Researcher: The target is Elongin-B: MDVFLMIRRHKTTIFTDAKESTTVYELKRIVEGILKRPPEDQRLFKDDQILEDSKTLGDCGFTNQTARPQAPATIGLAFRINDDVFEQLRIDSFSTPPELPDVMKPQDSGSAASEQGVQ

The starting antibody Fv is: VH: QVQLQQSGPRLVRPSQTLSLTCAISGDSISTIGDWWSWIRQSPSRGLEWLGRTIYQGKWINDYAVSVKSRITVNPDTSRNQFTLQLNSVTPEDTALYYCARLSFVGPGGVFDYWGQGTLVTVSS VL: QSALTQPASVSGSPGQSITISCTGTSSDVGDEYIVSWYQQHPDKAPKVLLYDDSKRPSGVSSRFSGSKSGNTASLTISGLQAEDQADYHCSSMLGFSRSVFGGGTKLTVL

Folding the sequences together gives this model.
Amino acid sequence: MDVFLMIRRHKTTIFTDAKESTTVYELKRIVEGILKRPPEDQRLFKDDQILEDSKTLGDCGFTNQTARPQAPATIGLAFRINDDVFEQLRIDSFSTPPELPDVMKPQDSGSAASEQGVQ
Amino acid sequence: QVQLQQSGPRLVRPSQTLSLTCAISGDSISTIGDWWSWIRQSPSRGLEWLGRTIYQGKWINDYAVSVKSRITVNPDTSRNQFTLQLNSVTPEDTALYYCARLSFVGPGGVFDYWGQGTLVTVSS
Amino acid sequence: QSALTQPASVSGSPGQSITISCTGTSSDVGDEYIVSWYQQHPDKAPKVLLYDDSKRPSGVSSRFSGSKSGNTASLTISGLQAEDQADYHCSSMLGFSRSVFGGGTKLTVL
């Protein structure tokens, strides 16, 4: 059965599908092809739990019902930073949109003075 | 702060190619996880998603079925921009065209930054 | 027909609450789709109002809230103000690759 995944680290999101029978190690090989980090430098998470290389995604609780195309499941990703230490898992929020300026209005040198002076 | 700046002609003749450019500042077009999209708007159809390009070790495109035979979205990493080409236009392609970034904070996507819009008229 | 259905228009008086619906109507969207909402004033680009059904970006008033029940997502605007008069759009993924928008809802503040 197909599972649909977002593998996320900091501001990076990888979108991929796999099988329930795909192993965590095989998923790390997909990440390697995209991010150029070998599996031994990767740690994958479901929520706060580390996923073991030999387990299948189905064994880890990813199913066609919980990892759907419209609502993919999230897998956290952390990289090794030295021989003994992995970075802490962190997934960033996207930036908050600023209060939007009105860029659709005509501009001239006089009209920008009051609002642009605040910036 | 991310900004999307659009450029391109506002008048295109029928049967020609509509070509628009979206220049990105404050982000990289090669950011894995950001989807670079084209959307158009008309009174009769509302907002209509046209297509996108993404980078995931390679460039991957997808397009709305309604325009798939006529559309191309091309990334340009050296200029940090992406283009829309829509071939063989008709007056029904007259619309306000937007570029936008789709980002994923959680499992759903959101169009968090939009270009200023370009009204393109297709007419003789 | 769009895979997401919105009412064409809604109206309310200042200080009241209104709700705008967004209903998934195709099998590609299904019951568990995830919606984002956009506010669009005349002659301006849409701006994100809500994402992941109910989350607000920083800078968006807490008067805007979202919920979802079954295949229908809802945007609620409380304490309606004249500045809320705008078009409102919902959007979701169509499959794992494409996006779709609802038809849009014009909100009139009387």

How does it sit?

Modeller: Heavy CDR-H1 and CDR-H2 lie along the target strand from T12 to F15, while CDR-H3 reaches target M6, R8 and F94. Light F96 also covers target F15, and light CDR-L1 meets the target loop around R68. Numbering runs sequentially along each chain. All structures and outcomes here are computed, with no binding measured.

Researcher: Heavy I32 and Q56 hydrogen-bond to that strand, light G95 grazes target P69, and light F96 lies across target F4, F15 and their neighbours. Does heavy I32→S/Q56→A with light G95→W/F96→R make the binder stick better?

Modeller: No, predicted binding is far worse, and no reliable pose emerges. Lost hydrophobic packing is a plausible cause, but the four mutations cannot be separated.

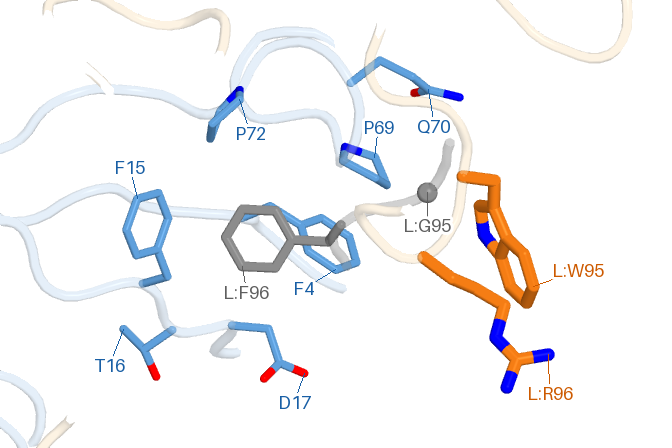
Light G95→W/F96→R on the earlier pose near target F4, F15 and P69, with old side chains gray, new ones orange and target residues blue. Here and below, any dashes link polar atoms that lie close in one sampled model; only those that persist from model to model count as bonds in the text.

Researcher: Light Y33 only brushes target Q70. Is the binder improved by light Y33→H?

Modeller: It appears not; modelled binding falls sharply and the placement becomes uncertain. So faint a contact doesn't explain that, though the tyrosine may support its own loop.

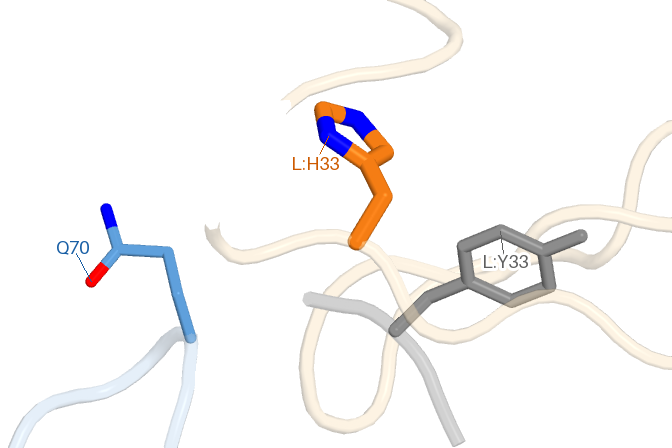
Light Y33→H beside target Q70.

Researcher: Light E32 forms a salt bridge with target R68. Does the light E32→K variant retain less affinity?

Modeller: No, it is predicted to hold far more, and becomes the current lead. The lysine still rests against target R68, but the pose shifts and light D31 takes over the salt bridge, while heavy V110 and light Y51 leave target F94. Lysine has no charge attraction to arginine, so the benefit may come from the repositioning.

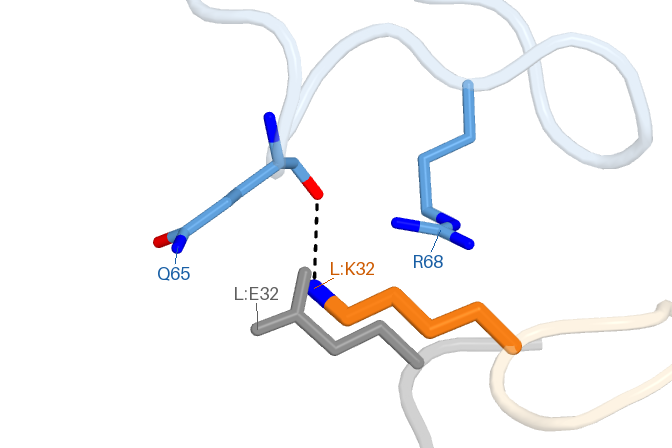
Light E32→K with target Q65 and R68.

Researcher: Heavy F104 sits against target M6 and F15, heavy V105 against target P97, and both backbones hydrogen-bond to target R8. Does heavy F104→V/V105→I tighten binding?

Modeller: No, computed binding is much weaker, with no dependable pose. In this setting, valine may not make up for the ring's packing.

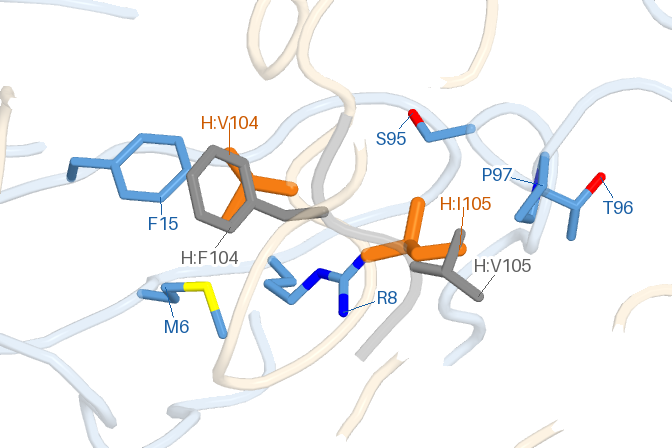
Heavy F104→V/V105→I on the earlier pose, near target M6, R8, F15 and P97.

Researcher: Heavy W35 contacts target F15, and heavy Y113 target P98. Heavy G106 skims target M6 and R8, and light G95 target P69 and Q70. Is heavy W35→G/G106→A/Y113→W with light G95→Q an improvement?

Modeller: It appears so; predicted binding improves, and all four carry forward. In a shifted pose, heavy W113 lies on target P97, heavy G35 has no steady contact, and heavy A106 and light Q95 touch only lightly. Heavy Q56 gains a hydrogen bond to the target T13 backbone as heavy G33 loses one, and the light D31 salt bridge goes. Tryptophan's broad face suits proline, but no single mutation can take the credit.

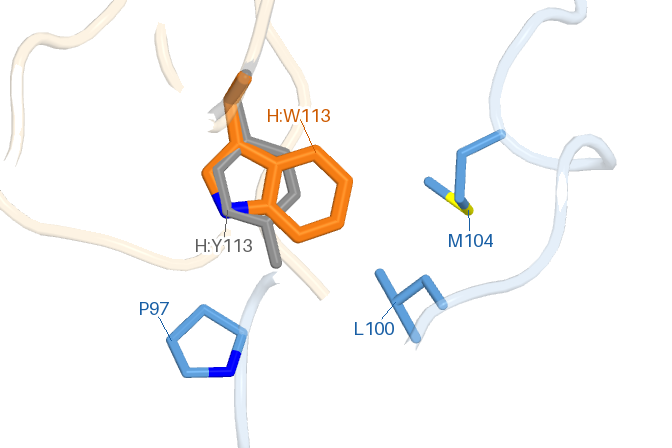
Heavy Y113→W near target P97, L100 and M104, with the old binder laid onto the new pose.

Researcher: Light I34 rests on target A71, and light P57 now on target F94. Does light I34→M/P57→A cost affinity?

Modeller: Yes, a great deal, by prediction. Light M34 finds no steady partner, light A57 moves to target P98, and light D28 loses its backbone hydrogen bond to target Q70. The two stiffer original residues may help seat the light chain.

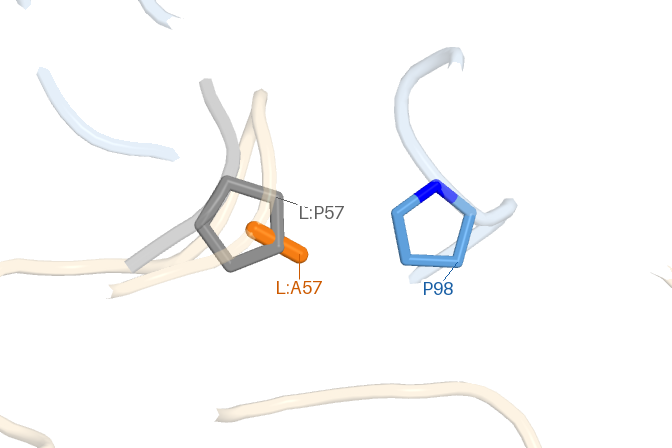
Light P57→A by target P98, in the new pose.

Researcher: Heavy A106 grazes target M6 and heavy W113 covers target P97; light K32 meets target R68 and light Q95 brushes target P69. Does heavy A106→G/W113→Y with light K32→E/Q95→G stick better?

Modeller: No, it is expected to bind far worse. The pose shifts, yet the restored residues keep similar partners, so contacts explain little. Only heavy W35→G remains, which suggests it cannot sustain the gains alone.

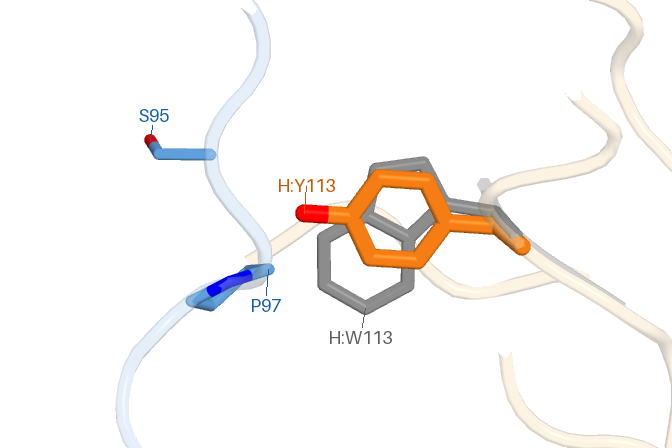
Heavy W113→Y by target S95 and P97, in the new pose.

Researcher: Heavy I32 holds target T12 and T13, and heavy F104 target M6, R8 and F15. Light I34 meets target A71, and light L94 skims target P69 and Q70. Is the design improved by heavy I32→T/F104→Y with light I34→L/L94→R?

Modeller: It appears not; modelled binding drops steeply and no pose is trustworthy. Three hydrophobic side chains become more polar, which might disturb packing.

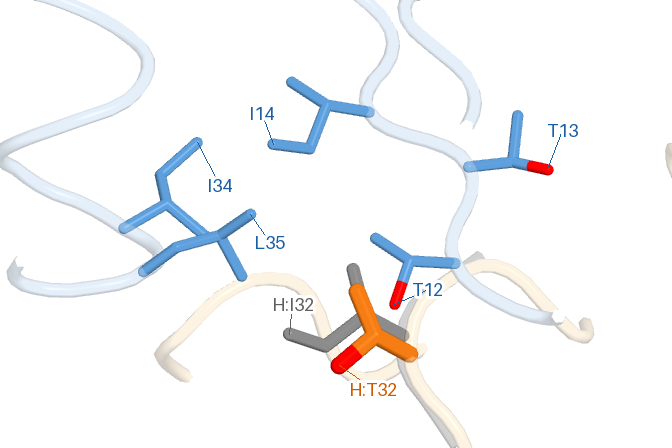
Heavy I32→T on the earlier pose, near target T12, T13 and I14.

Researcher: Heavy I32 pairs backbones with target T13, while heavy Q56 hydrogen-bonds to the backbone of target T13 and F15. Does heavy I32→W/Q56→S retain less affinity?

Modeller: Yes, far less in the prediction, with no settled placement. Serine is probably too short for those bonds, and tryptophan may crowd the strand.

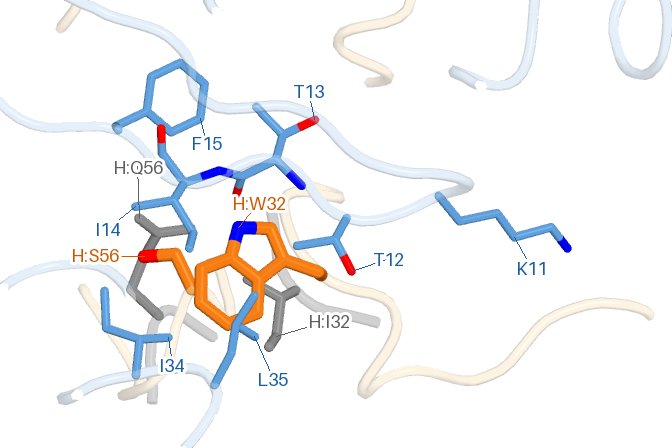
Heavy I32→W/Q56→S on the earlier pose, along target K11 to F15.

Researcher: Heavy F104 still contacts target M6 and F15, and heavy V105 now lies on target S93 and F94; both bond to target R8. Does heavy F104→V/V105→I make the current lead stick better?

Modeller: Yes, predicted binding improves, and the pair is kept. Heavy V104 fits against target M6, T13 and F15. Heavy I105 keeps its backbone bond and spans target K11, D92, S93 and F94. As the pose shifts, heavy D27 gains a salt bridge with target K11, and heavy A106 reaches target F94. This pair fared badly earlier, so the intervening mutations probably position the loop where the larger isoleucine is useful.

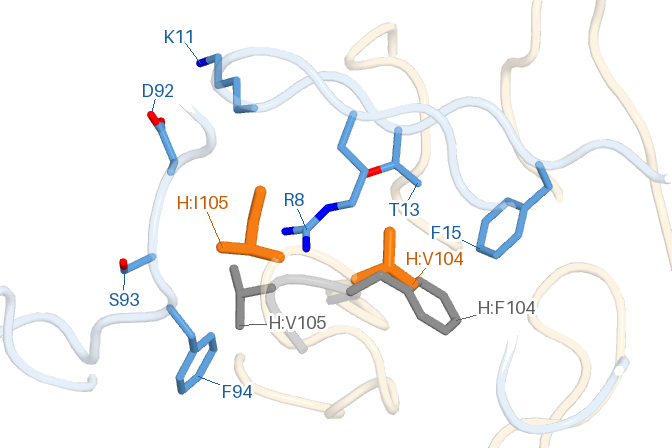
Heavy F104→V/V105→I among target R8, K11, F15 and F94.

Researcher: Heavy W113 touches target P97 and S114, and the light V29 backbone bonds to target Q70. Light Y51 leans on target F94, and light F96 on target F15 and T16. Does heavy W113→Y with light V29→H/Y51→V/F96→I improve things?

Modeller: It appears not; computed binding is far poorer, without a credible pose. Shrinking three aromatic contacts together is a likely contributor.

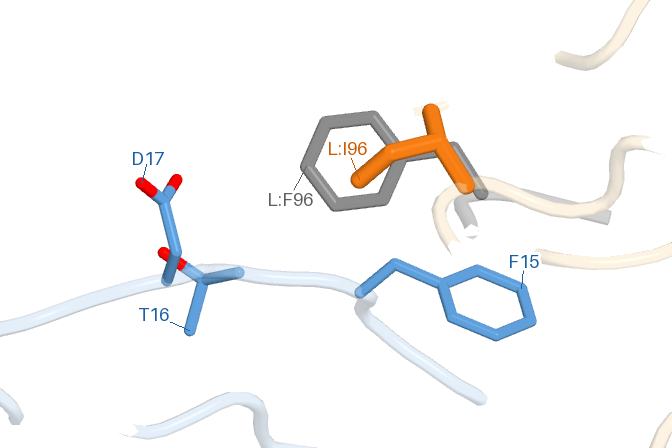
Light F96→I on the earlier pose, by target F15, T16 and D17.

Researcher: Does light Y51→V/F96→D, replacing just those rings on target F94 and F15, lower affinity?

Modeller: Yes, predicted affinity is much lower, and the placement is unresolved. Both aromatic contacts are removed, and the aspartate may be repelled by nearby target D17.

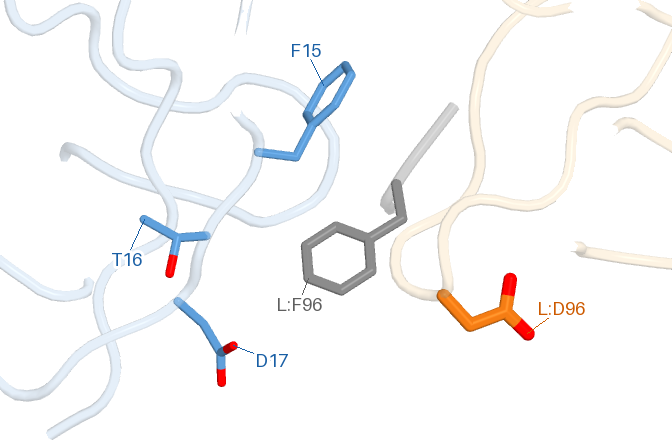
Light F96→D on the earlier pose, by target F15, T16 and D17.

Researcher: Light K32 lies against target R68, and light Y33 grazes target Q70. Does light K32→Y/Y33→F strengthen binding?

Modeller: No, modelled binding weakens greatly, with no reliable pose. Both variants replacing light Y33 fare badly, hinting that it matters, though losing the lysine could also be responsible here.

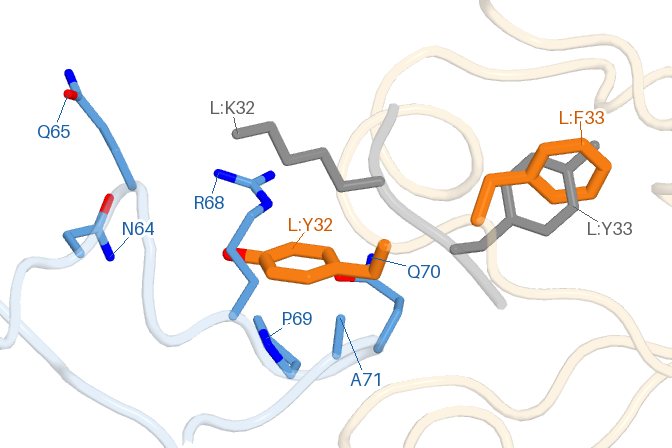
Light K32→Y/Y33→F on the earlier pose, near target R68 and Q70.

Researcher: Heavy I105 nestles between target K11 and D92 to F94, and light K32 adjoins target R68. Is heavy I105→E with light K32→Q an improvement?

Modeller: It appears not; expected binding is far worse and the pose is uncertain. Glutamate may sacrifice hydrophobic packing while putting a like charge beside target D92.

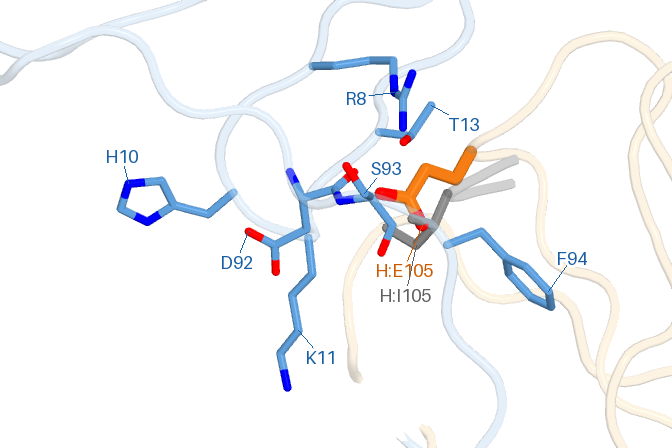
Heavy I105→E on the earlier pose, near target K11, D92 and F94.

Researcher: Heavy I105 also bonds to target R8 through its backbone. Light P57 meets target T96, while light D28 and L94 skim target Q70. Does heavy I105→P with light D28→G/P57→A/L94→V retain less affinity?

Modeller: Yes, far less is predicted. The binder shifts, and heavy P105 rests on target R8 and T13 without that hydrogen bond. The mutated light residues make little or no contact, and both the heavy D27 salt bridge and the light K32 contact disappear. Proline may distort CDR-H3, though its effect isn't isolated.

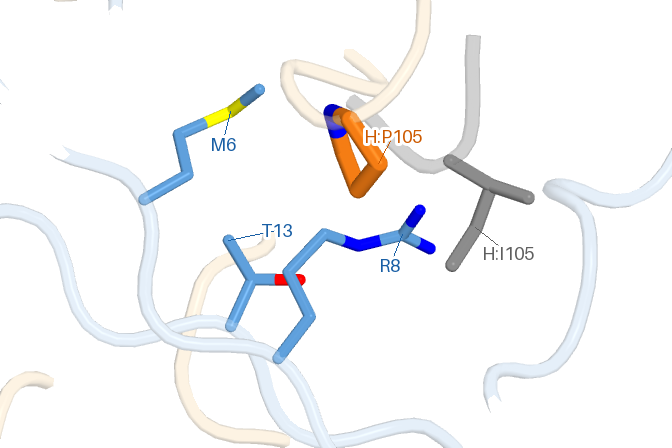
Heavy I105→P by target M6, R8 and T13, in the new pose.

Researcher: Light Q95 now presses against target F4 and P69. Does light Q95→N make the binder stick better?

Modeller: No, predicted binding is worse. Asparagine, one methylene shorter, only brushes target P69. Light F96 picks up target F4 and P72, but heavy D27 and I105 lose target K11. Glutamine's reach seems to help hold the overall pose.

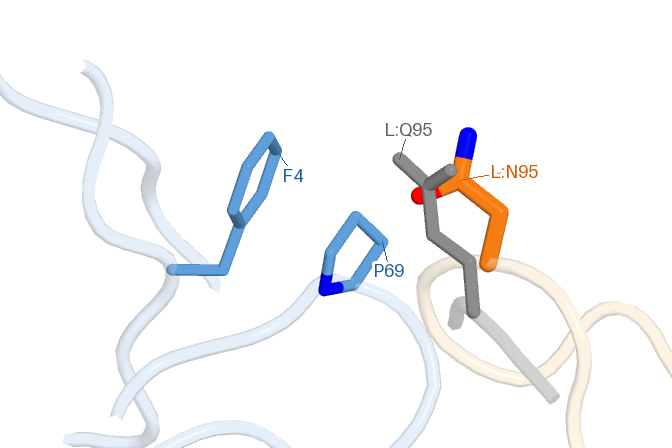
Light Q95→N with target F4 and P69.

Researcher: Which design comes out best overall?

Modeller: The one carrying heavy W35→G/F104→V/V105→I/G106→A/Y113→W and light E32→K/G95→Q. It is predicted to bind far better than the start, with a confidently modelled interface.

Its sequence is: VH: QVQLQQSGPRLVRPSQTLSLTCAISGDSISTIGDGWSWIRQSPSRGLEWLGRTIYQGKWINDYAVSVKSRITVNPDTSRNQFTLQLNSVTPEDTALYYCARLSVIAPGGVFDWWGQGTLVTVSS VL: QSALTQPASVSGSPGQSITISCTGTSSDVGDKYIVSWYQQHPDKAPKVLLYDDSKRPSGVSSRFSGSKSGNTASLTISGLQAEDQADYHCSSMLQFSRSVFGGGTKLTVL

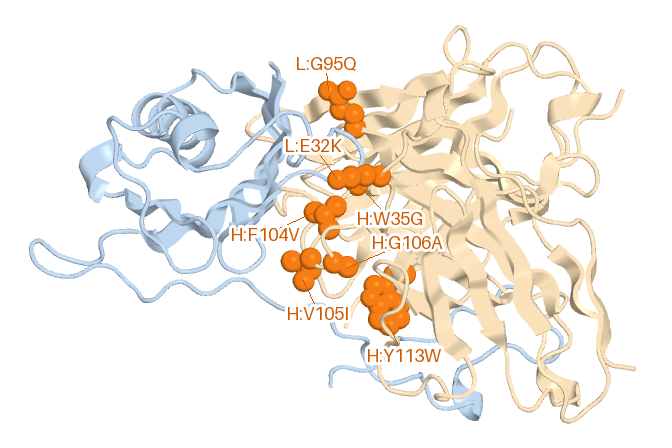
The final complex, with the target pale blue, the binder pale orange and side chains that differ from the start as orange spheres.

Researcher: What does this target want from a binder?

Modeller: The predictions favor hydrogen bonds to the target's T13 to F15 backbone from heavy I32 and Q56, plus hydrophobic cover for two target phenylalanines. Heavy V104 and light F96 cover target F15, while heavy I105 and light Y51 cover target F94. The favored design also has a broad aromatic at heavy 113 against target P97, lysine at light 32, tyrosine at light 33 and glutamine's length at light 95. Only those last three preferences rest on single mutations.

The predictions argue against putting charge at heavy 105 or light 96, shortening heavy Q56 or stripping the light chain's interface aromatics. They also depend on context: the branched pair at heavy 104 and 105 helps in one background and is strongly disfavored in another.